The target was a Cu-Zn family superoxide dismutase from Novosphingobium, possibly a single domain of the full protein.

Target sequence: MPSRQVVAAATILSAENSVTGNAVVAVQDGEIELQLEGMDLPPGVHGVHLHTTGRCVPPDFSSAGGHLDPFGRKHGTLNPQGPHLGDLPNLTIADNGMGRYVVPLRGSYADVMEKMFDTDGTAIVIHARADDYRTDPSGDSGGRIGCGVFARVG

Starting binder, a 66-residue minibinder: QRYRFTVTTDRIDDNERMLMARFRSDDGEIVIINLSNGDISVVIKDPDGRIVQYVFDPDGRVYIIQ

Folding the sequences together gives this model.
């Protein structure tokens, strides 16, 4: 089988500058996936999105801009006009403050890497509340409680 | 110099768990994340917020992200 290669990662920080998450982007056999871990997060369900600007300025992380949407779609996998490229599944955090998942990213490897590593870069943001998967622009997921900037493997 | 550290494990599902060790001091923070898939992430954050991340895969390859 083709070997899996890590191509990028992000360390996700809280507004208090503490590590609260970890994201790894890897490719195998032309398939690109995102592996996400959350830690020291409030128990419950949290929206997760890729954002258009690779800047994470606390406390509100507005510096990350809007959701990554290179194709002009609406938010949410349940929205008939969606989803954005940057719309990711909700992250469930257990009572000990931890959770994880692995998901494929939408698009070819070349397209995803081009869009994620344009001049502005890309941030990953964990939100205070669950994404409803349909309400534009953010699925009513609330404030941004964690933010990380993607960097390529050097 | 004194580090405070914690070690946490969590069963994410019947087949997977996440082990985290966190070392924190005035000089920064180191987080080690060990997943059942065999990847190990090591995050090193200095007091200024600068981050270097290493990912070790099961084949012994090391990826450096900064």
């Amino acid at each position: 089988m083709p070997s899996r290669q890590v191509v990028a990662a992000a360390t996700i920080l809280s507004a208090e500058n503490s590590v609260t998450g970890n994201a790894v982007v890897a490719v195998q056999d032309g398939e690109i996936e995102l592996q996400l871990e959350g830690m020291d997060l409030p128990p419950g369900v949290h929206g997760v999105h890729l954002h258009t600007t690779g800047r994470c300025v606390p406390p509100d992380f507005s510096s990350a801009g809007g959701h990554l949407d290179p194709f002009g779609r609406k938010h949410g996998t349940l929205n008939p006009q969606g989803p954005h490229l940057g719309d990711l599944p909700n992250l469930t955090i257990a009572d000990n403050g931890m959770g994880r998942y692995v998901v494929p990213l939408r698009g070819s490897y070349a397209d995803v890497m081009e869009k994620m590593f344009d001049t502005d870069g890309t941030a990953i943001v964990i939100h205070a509340r669950a994404d409803d998967y349909r309400t534009d622009p953010s699925g009513d997921s609330g404030g941004r409680i964690g933010c990380g900037v993607f960097a390529r493997v050097g | 110099q004194r580090y405070r550290f914690t070690v946490t494990t969590d069963r994410i599902d019947d087949n997977e768990r996440m082990l985290m060790a966190r070392f924190r001091s005035d000089d920064g923070e180191i987080v080690i994340i060990n997943l059942s898939n065999g990847d190990i992430s090591v995050v090193i954050k200095d007091p200024d917020g600068r981050i270097v991340q290493y990912v070790f895969d099961p084949d012994g390859r090391v990826y450096i992200i900064q």

The site was a largely β-stranded face of the target, running from Arg4 and the C-terminal residues, across Thr11, Val19 and Asn22, to Met39, Met98 and Arg100. The binder covered it with six strands. All structures and outcomes here were computed, not measured, with binding predicted from a model's score for the interface. Each trial mutated the best binder so far, called the template.

Trial 1 combined I12F, I33V and I65E. Binder Ile12 had rested against target Arg100, Ile33 against Asn22 and Met39, and Ile65 against Ala9, Ala151 and Val153. The result was a predicted loss. Phe12 found no lasting partner, Val33 touched target Glu37 and Met39, and Glu65 kept only Ala151. A carboxylate probably suited that nonpolar patch poorly, although no single mutation could be blamed.

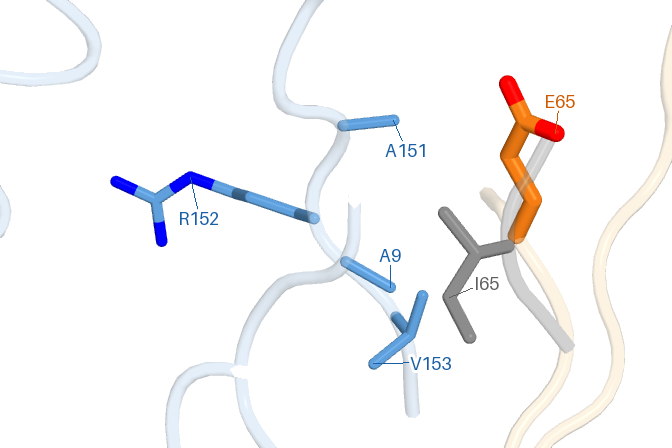
I65E beside target Ala9, Ala151, Arg152 and Val153, with the old side chain gray, the new one orange and target residues blue. In every panel, a dashed line is a polar contact in that particular model; the discussion ignores those that don't recur across predictions.

Trial 2 made Q53E on binder strand 5, where the glutamine had hydrogen-bonded to target Thr11 and Asn22. Computed binding went up, and the variant became the template. Glu53 kept only the Asn22 bond, while binder Asn34 gained a backbone hydrogen bond to target Arg100. A carboxylate may have been a better acceptor for the asparagine amide, but the contacts did not clearly explain the gain.

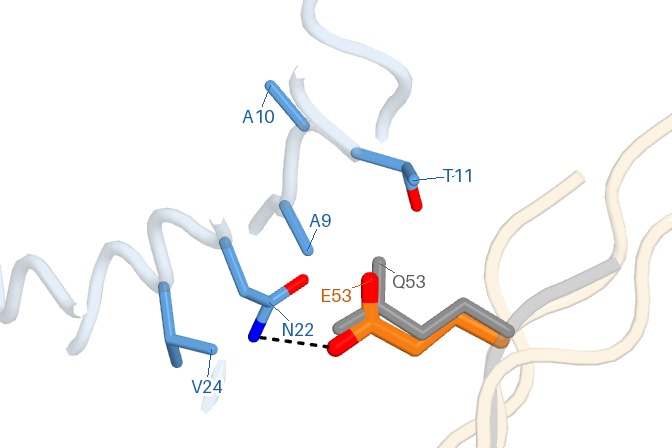
Q53E with target Thr11, Asn22 and Val24.

Trial 3 placed N37D in a binder loop, where the asparagine had only grazed target Arg4 and Gln35. Predicted binding stayed about level, and the template was kept. Asp37 formed a salt bridge with Arg4 but also sat near target Glu33, so attraction and repulsion may have cancelled.

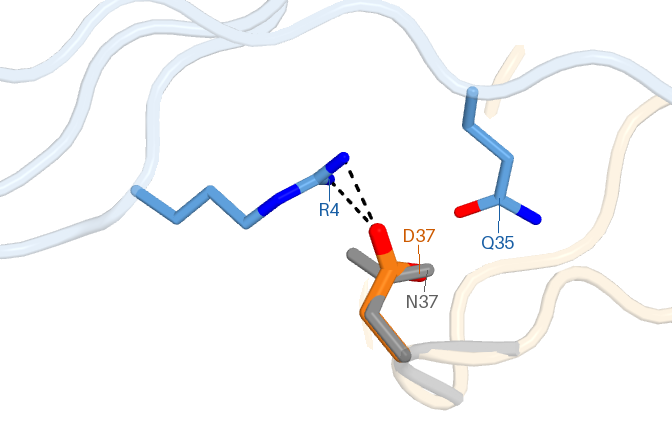
N37D with target Arg4 and Gln35.

Trial 4 brought together M18Y, V31E and S36E. Binder Met18 had lain across target Glu37, Met98 and Arg100, Val31 had touched Val19, and Ser36 had hydrogen-bonded to Gln35 while touching Arg100. The modelled interaction got much weaker, and the variant could not be placed reliably on the target. A rigid ring replacing a flexible methionine, or a charge facing Val19, could have been responsible, but the effects were not separated.

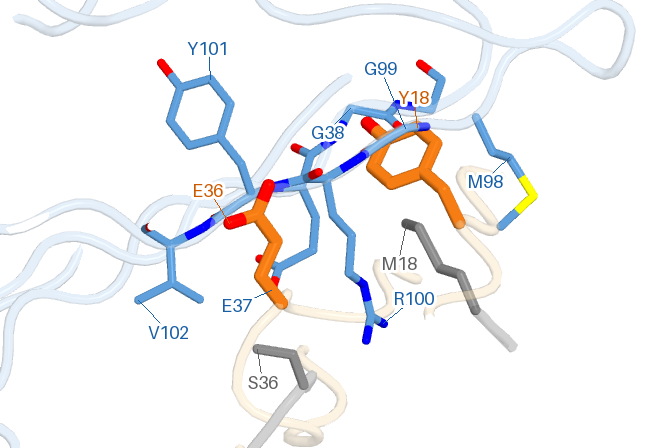
M18Y and S36E, overlaid on the template's pose, near target Glu37, Met98, Arg100 and Val102.

Trial 5 tested I65L on binder strand 6. The isoleucine had contacted target Ala9, Ala151, Arg152 and Val153. The variant was inferior by the score. Leu65 stayed on the patch, reaching Ala8 and giving up Arg152. Since the two side chains are equally large and similarly nonpolar, shape probably mattered, with the β-branched isoleucine better suited to the strand or the surface it faced.

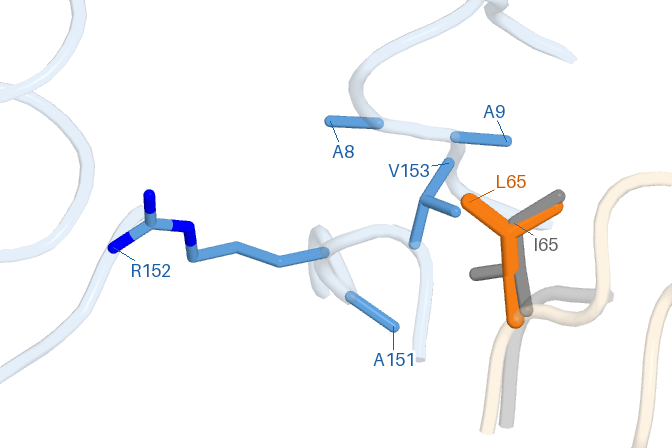
I65L with target Ala8, Ala9, Ala151, Arg152 and Val153.

Trial 6 introduced V43I on binder strand 4, where the valine had touched target Thr11. This gave a predicted gain, and Ile43 joined Glu53 in the template. The isoleucine kept Thr11 and also reached Asn22, while target Met39 exchanged its contact with binder Met20 for contacts with Met18 and Arg22. The extra carbon probably filled a small gap while preserving the β-branching that strands favor.

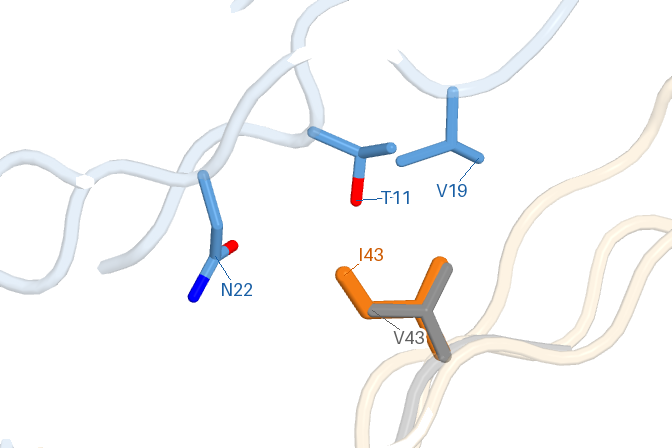
V43I with target Thr11, Val19 and Asn22.

Trial 7 made R22Y on binder strand 2. The arginine had formed a salt bridge with target Asp40, hydrogen-bonded to the Val19 backbone and leaned on Met39. The mutation was predicted to diminish binding sharply. Tyr22 managed only a hydrogen bond to Asp40, and binder Met18 lost its contacts with target Glu37, Met39 and Arg100. A neutral hydroxyl presumably could not replace a charged group able to donate hydrogen bonds in several directions.

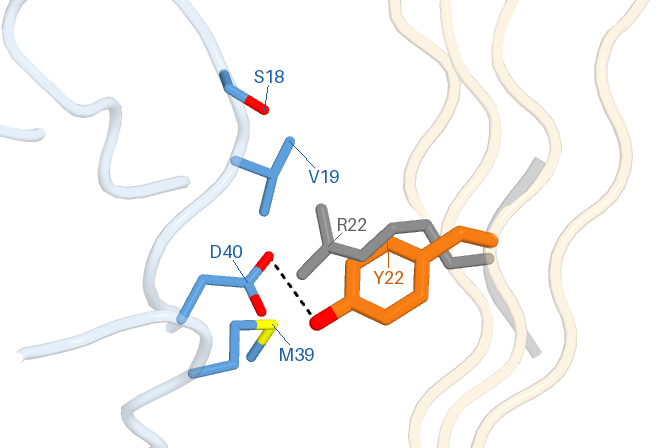
R22Y with target Ser18, Val19, Met39 and Asp40.

Trial 8 tested E29P on binder strand 3. The glutamate had hydrogen-bonded to target Ser18 and the backbone of Val19, and also lay against Val19. Computed binding went down steeply, with no trustworthy placement of the binder. Proline has no carboxylate to make those bonds and no backbone NH for strand pairing, so it may have disturbed both the contact and the binder's own sheet.

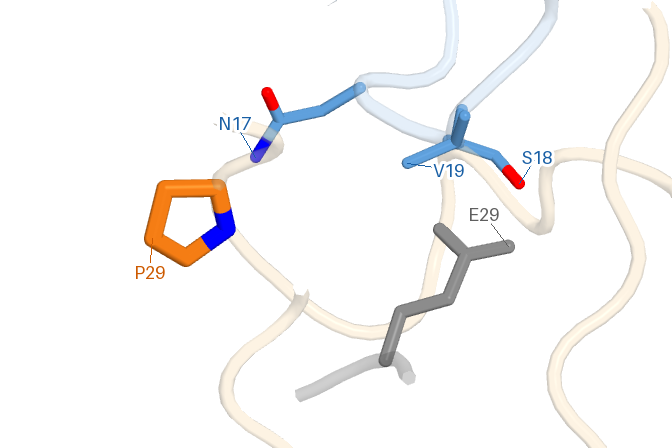
E29P, overlaid on the template's pose, beside target Asn17, Ser18 and Val19.

Trial 9 placed S36Q in a binder loop, where the serine had hydrogen-bonded to target Gln35 through its backbone and side chain. The score was essentially unchanged, and the template kept its serine. Gln36 lay against target Arg100 and Val102 instead, and other contacts shifted around the interface. This looked like an exchange of interactions of similar worth.

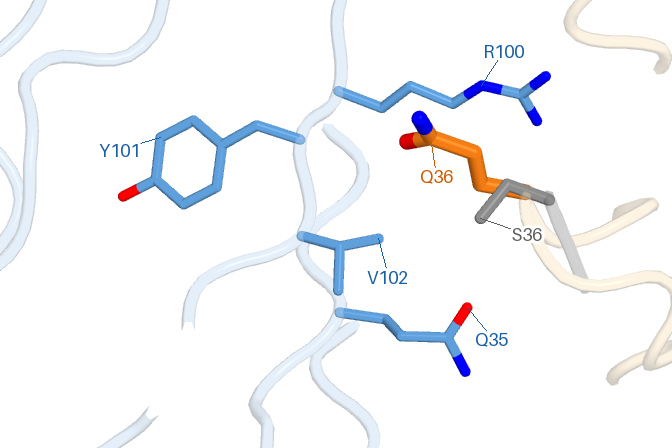
S36Q with target Gln35, Arg100 and Val102.

Trial 10 combined M18E, S41W and K45Q. Binder Met18 had touched target Glu37, Met39, Met98 and Arg100, and Ser41 had brushed Asn22 and Val24. Binder Lys45 had lain along target Leu13 and Asn17, hydrogen-bonding to the latter's backbone. A large predicted loss followed, and the binding geometry was uncertain. An acid among the target's methionines and beside Glu37 was one plausible cause, as were crowding by the tryptophan and removal of the lysine.

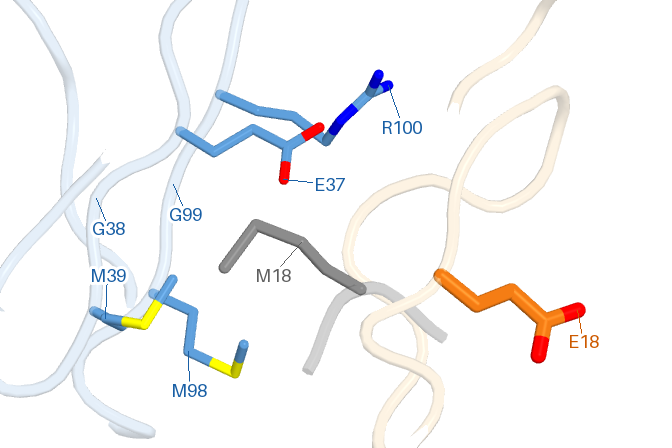
M18E with target Glu37, Met39, Met98 and Arg100.

Trial 11 grouped D10L, M20V and I30L. Binder Asp10 had rested on target Met98, while Met20 and Ile30 had no persistent target contact in this template. The modelled interaction got much stronger, and all three mutations entered the template. Leu10 touched target Ala94 and Met98, Val20 touched Met39 and Met98, and Leu30 remained out of contact. Binder Thr9 also made a backbone hydrogen bond to target Asn96, and binder Met18 reached Gly99. Better nonpolar cover around Met98 was the likely reason, though the credit belonged to the set.

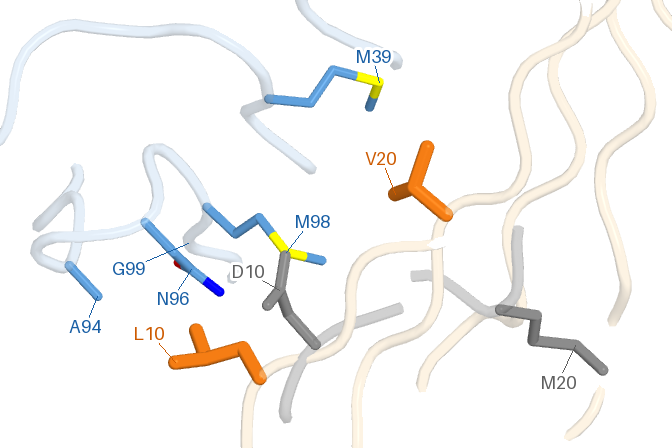
D10L and M20V, with the earlier binder overlaid on the new pose, near target Met39, Ala94, Asn96 and Met98.

Trial 12 combined N34G, S36R and I43G. Binder Asn34 and Ser36 had both hydrogen-bonded to target Arg100, Ser36 had also made a backbone bond to Gln35, and Ile43 had touched Thr11, Val19 and Asn22. The variant was far inferior by the score. Gly34 retained just its backbone bond, Arg36 only skimmed the target, and Gly43 lost touch with it. The glycines probably removed useful contacts and loosened their strands, and the arginine brought like charge near Arg100, but their shares were unknown.

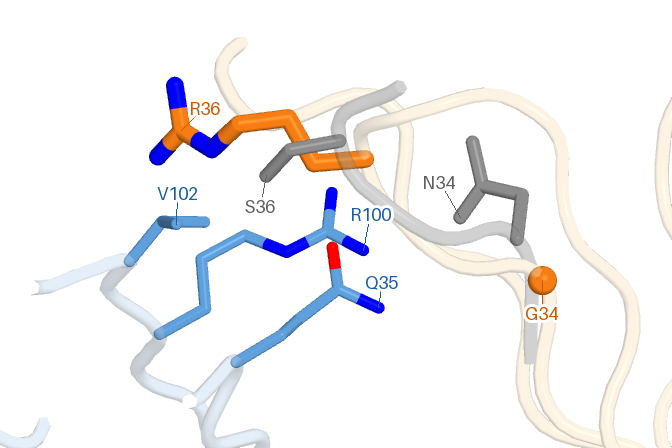
S36R and N34G with target Gln35, Arg100 and Val102.

Trial 13 made I65N, replacing the binder isoleucine that sat against target Ala9, Ala151 and Val153. It was predicted to diminish binding greatly. Asn65 hydrogen-bonded to the Ala9 backbone but gave up the nonpolar contacts, and the distant salt bridge from binder Glu16 to target Arg100 disappeared. Together with the leucine result, this suggested that the patch needed both a nonpolar side chain and a suitable shape.

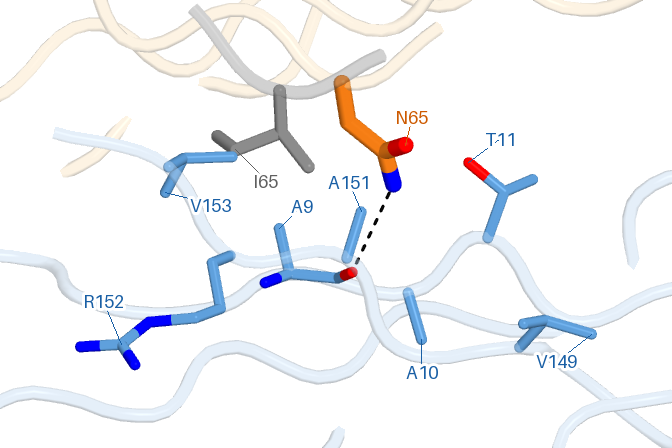
I65N with target Ala9, Ala151, Arg152 and Val153.

Trial 14 tested R61H on binder strand 6, where the arginine had made only glancing contact with target Arg4 and Gln5. Computed binding hardly moved, and the template stayed as it was. His61 had no consistent target partner, so this peripheral position probably contributed little with either residue.

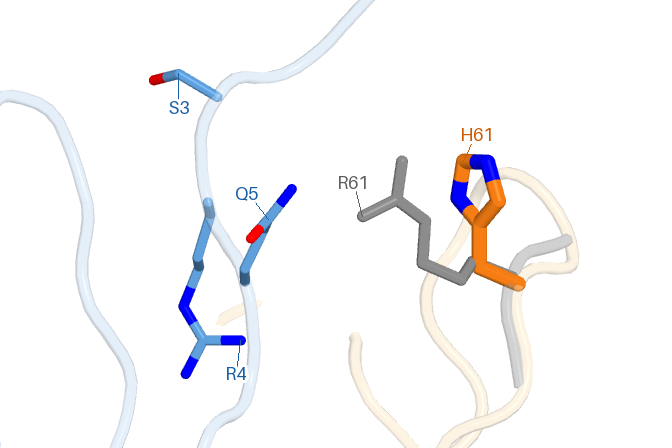
R61H with target Ser3, Arg4 and Gln5.

Trial 15 introduced E16N on binder strand 2, where the glutamate had formed a salt bridge with target Arg100. The modelled interaction got weaker. The shorter, neutral Asn16 scarcely reached Arg100, and binder Ile12 also lost contact with that residue. The glutamate may have helped to position the arginine for its other partners, as well as balancing its charge.

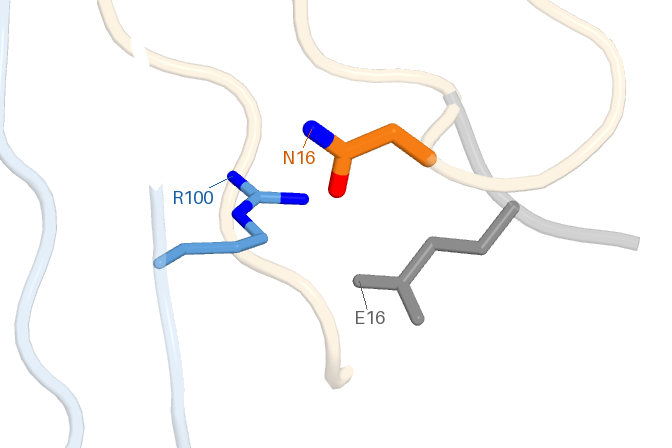
E16N with target Arg100.

Trial 16 brought together V31F, I51M and Y63H. Binder Val31 had touched target Val19, and Ile51 had touched Thr11 and Leu13. Binder Tyr63 had covered target Gln5, Val6 and Val153 while hydrogen-bonding to the Arg4 backbone. Computed binding went far down, and no dependable complex emerged. Two β-branched residues and a large aromatic ring had been replaced at once, so poor fit at any of these places could have explained the loss.

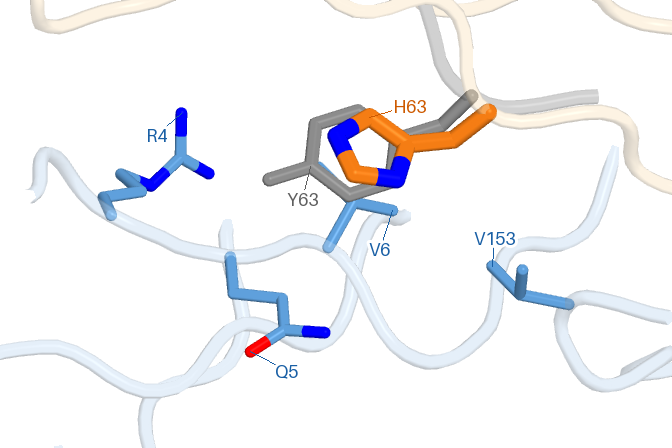
Y63H with target Arg4, Gln5, Val6 and Val153.

Trial 17 made L35F on binder strand 3, where the leucine had rested against target Val24 and Gln35. The outcome was a predicted loss. Phe35 lay against target Glu37 and Arg100 instead, and the salt bridge between binder Glu16 and Arg100 was gone. The ring may have been too bulky for the leucine's place and disturbed the arginine as a result.

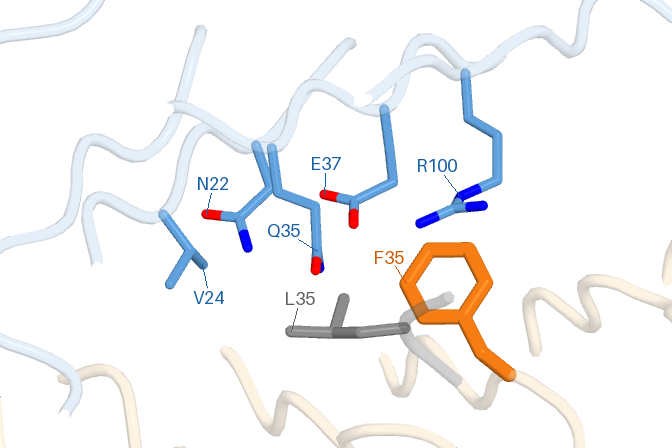
L35F with target Val24, Gln35, Glu37 and Arg100.

The best design overall was the template from trial 11, carrying D10L, M20V, I30L, V43I and Q53E. It was far superior to the starting binder by the score, and its interface was predicted with confidence.

Final sequence: QRYRFTVTTLRIDDNERMLVARFRSDDGELVIINLSNGDISVIIKDPDGRIVEYVFDPDGRVYIIQ

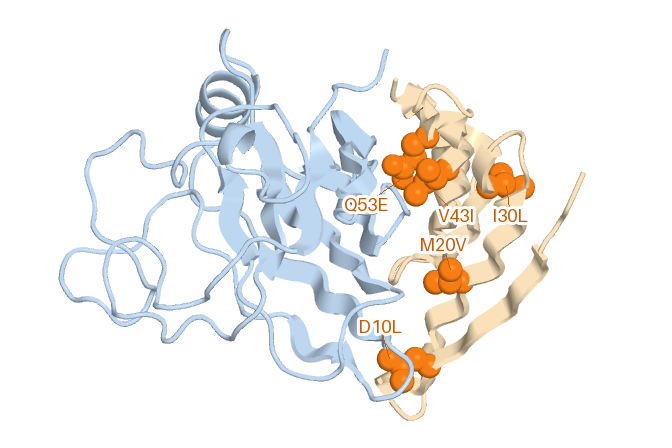
The whole final complex, with the target pale blue, the binder pale orange and side chains that differ from the start as orange spheres.

The predictions favored a binder with closely fitted nonpolar side chains across this face. Binder Leu10, Met18 and Val20 together covered the region around target Met98, although their separate contributions were not tested. Isoleucine was preferred to valine at binder position 43, over target Thr11 and Asn22, and to leucine or asparagine at position 65, against Ala9, Ala151 and Val153. Position 35 did better with leucine than with phenylalanine.

The favored charged residues on the binder were Arg22 for target Asp40 and the Val19 backbone, Glu16 for Arg100, Glu29 for the loop around Val19, and Glu53 for Asn22. Binder Val31, Lys45, Ile51 and Tyr63 also contacted the target, but were changed only in combinations, so the case for keeping them was less direct. Positions 36, 37 and 61 each tolerated the single substitution tried there.

The predictions argued against removing the charges at binder positions 16 and 22, putting proline at 29, or placing polar groups on the nonpolar patch facing 65. With less certainty, they also disfavored glycine in contacting strands and acids at positions 18 and 31. A new salt bridge alone did not ensure a predicted gain, as Asp37 showed beside the target's mixed charges.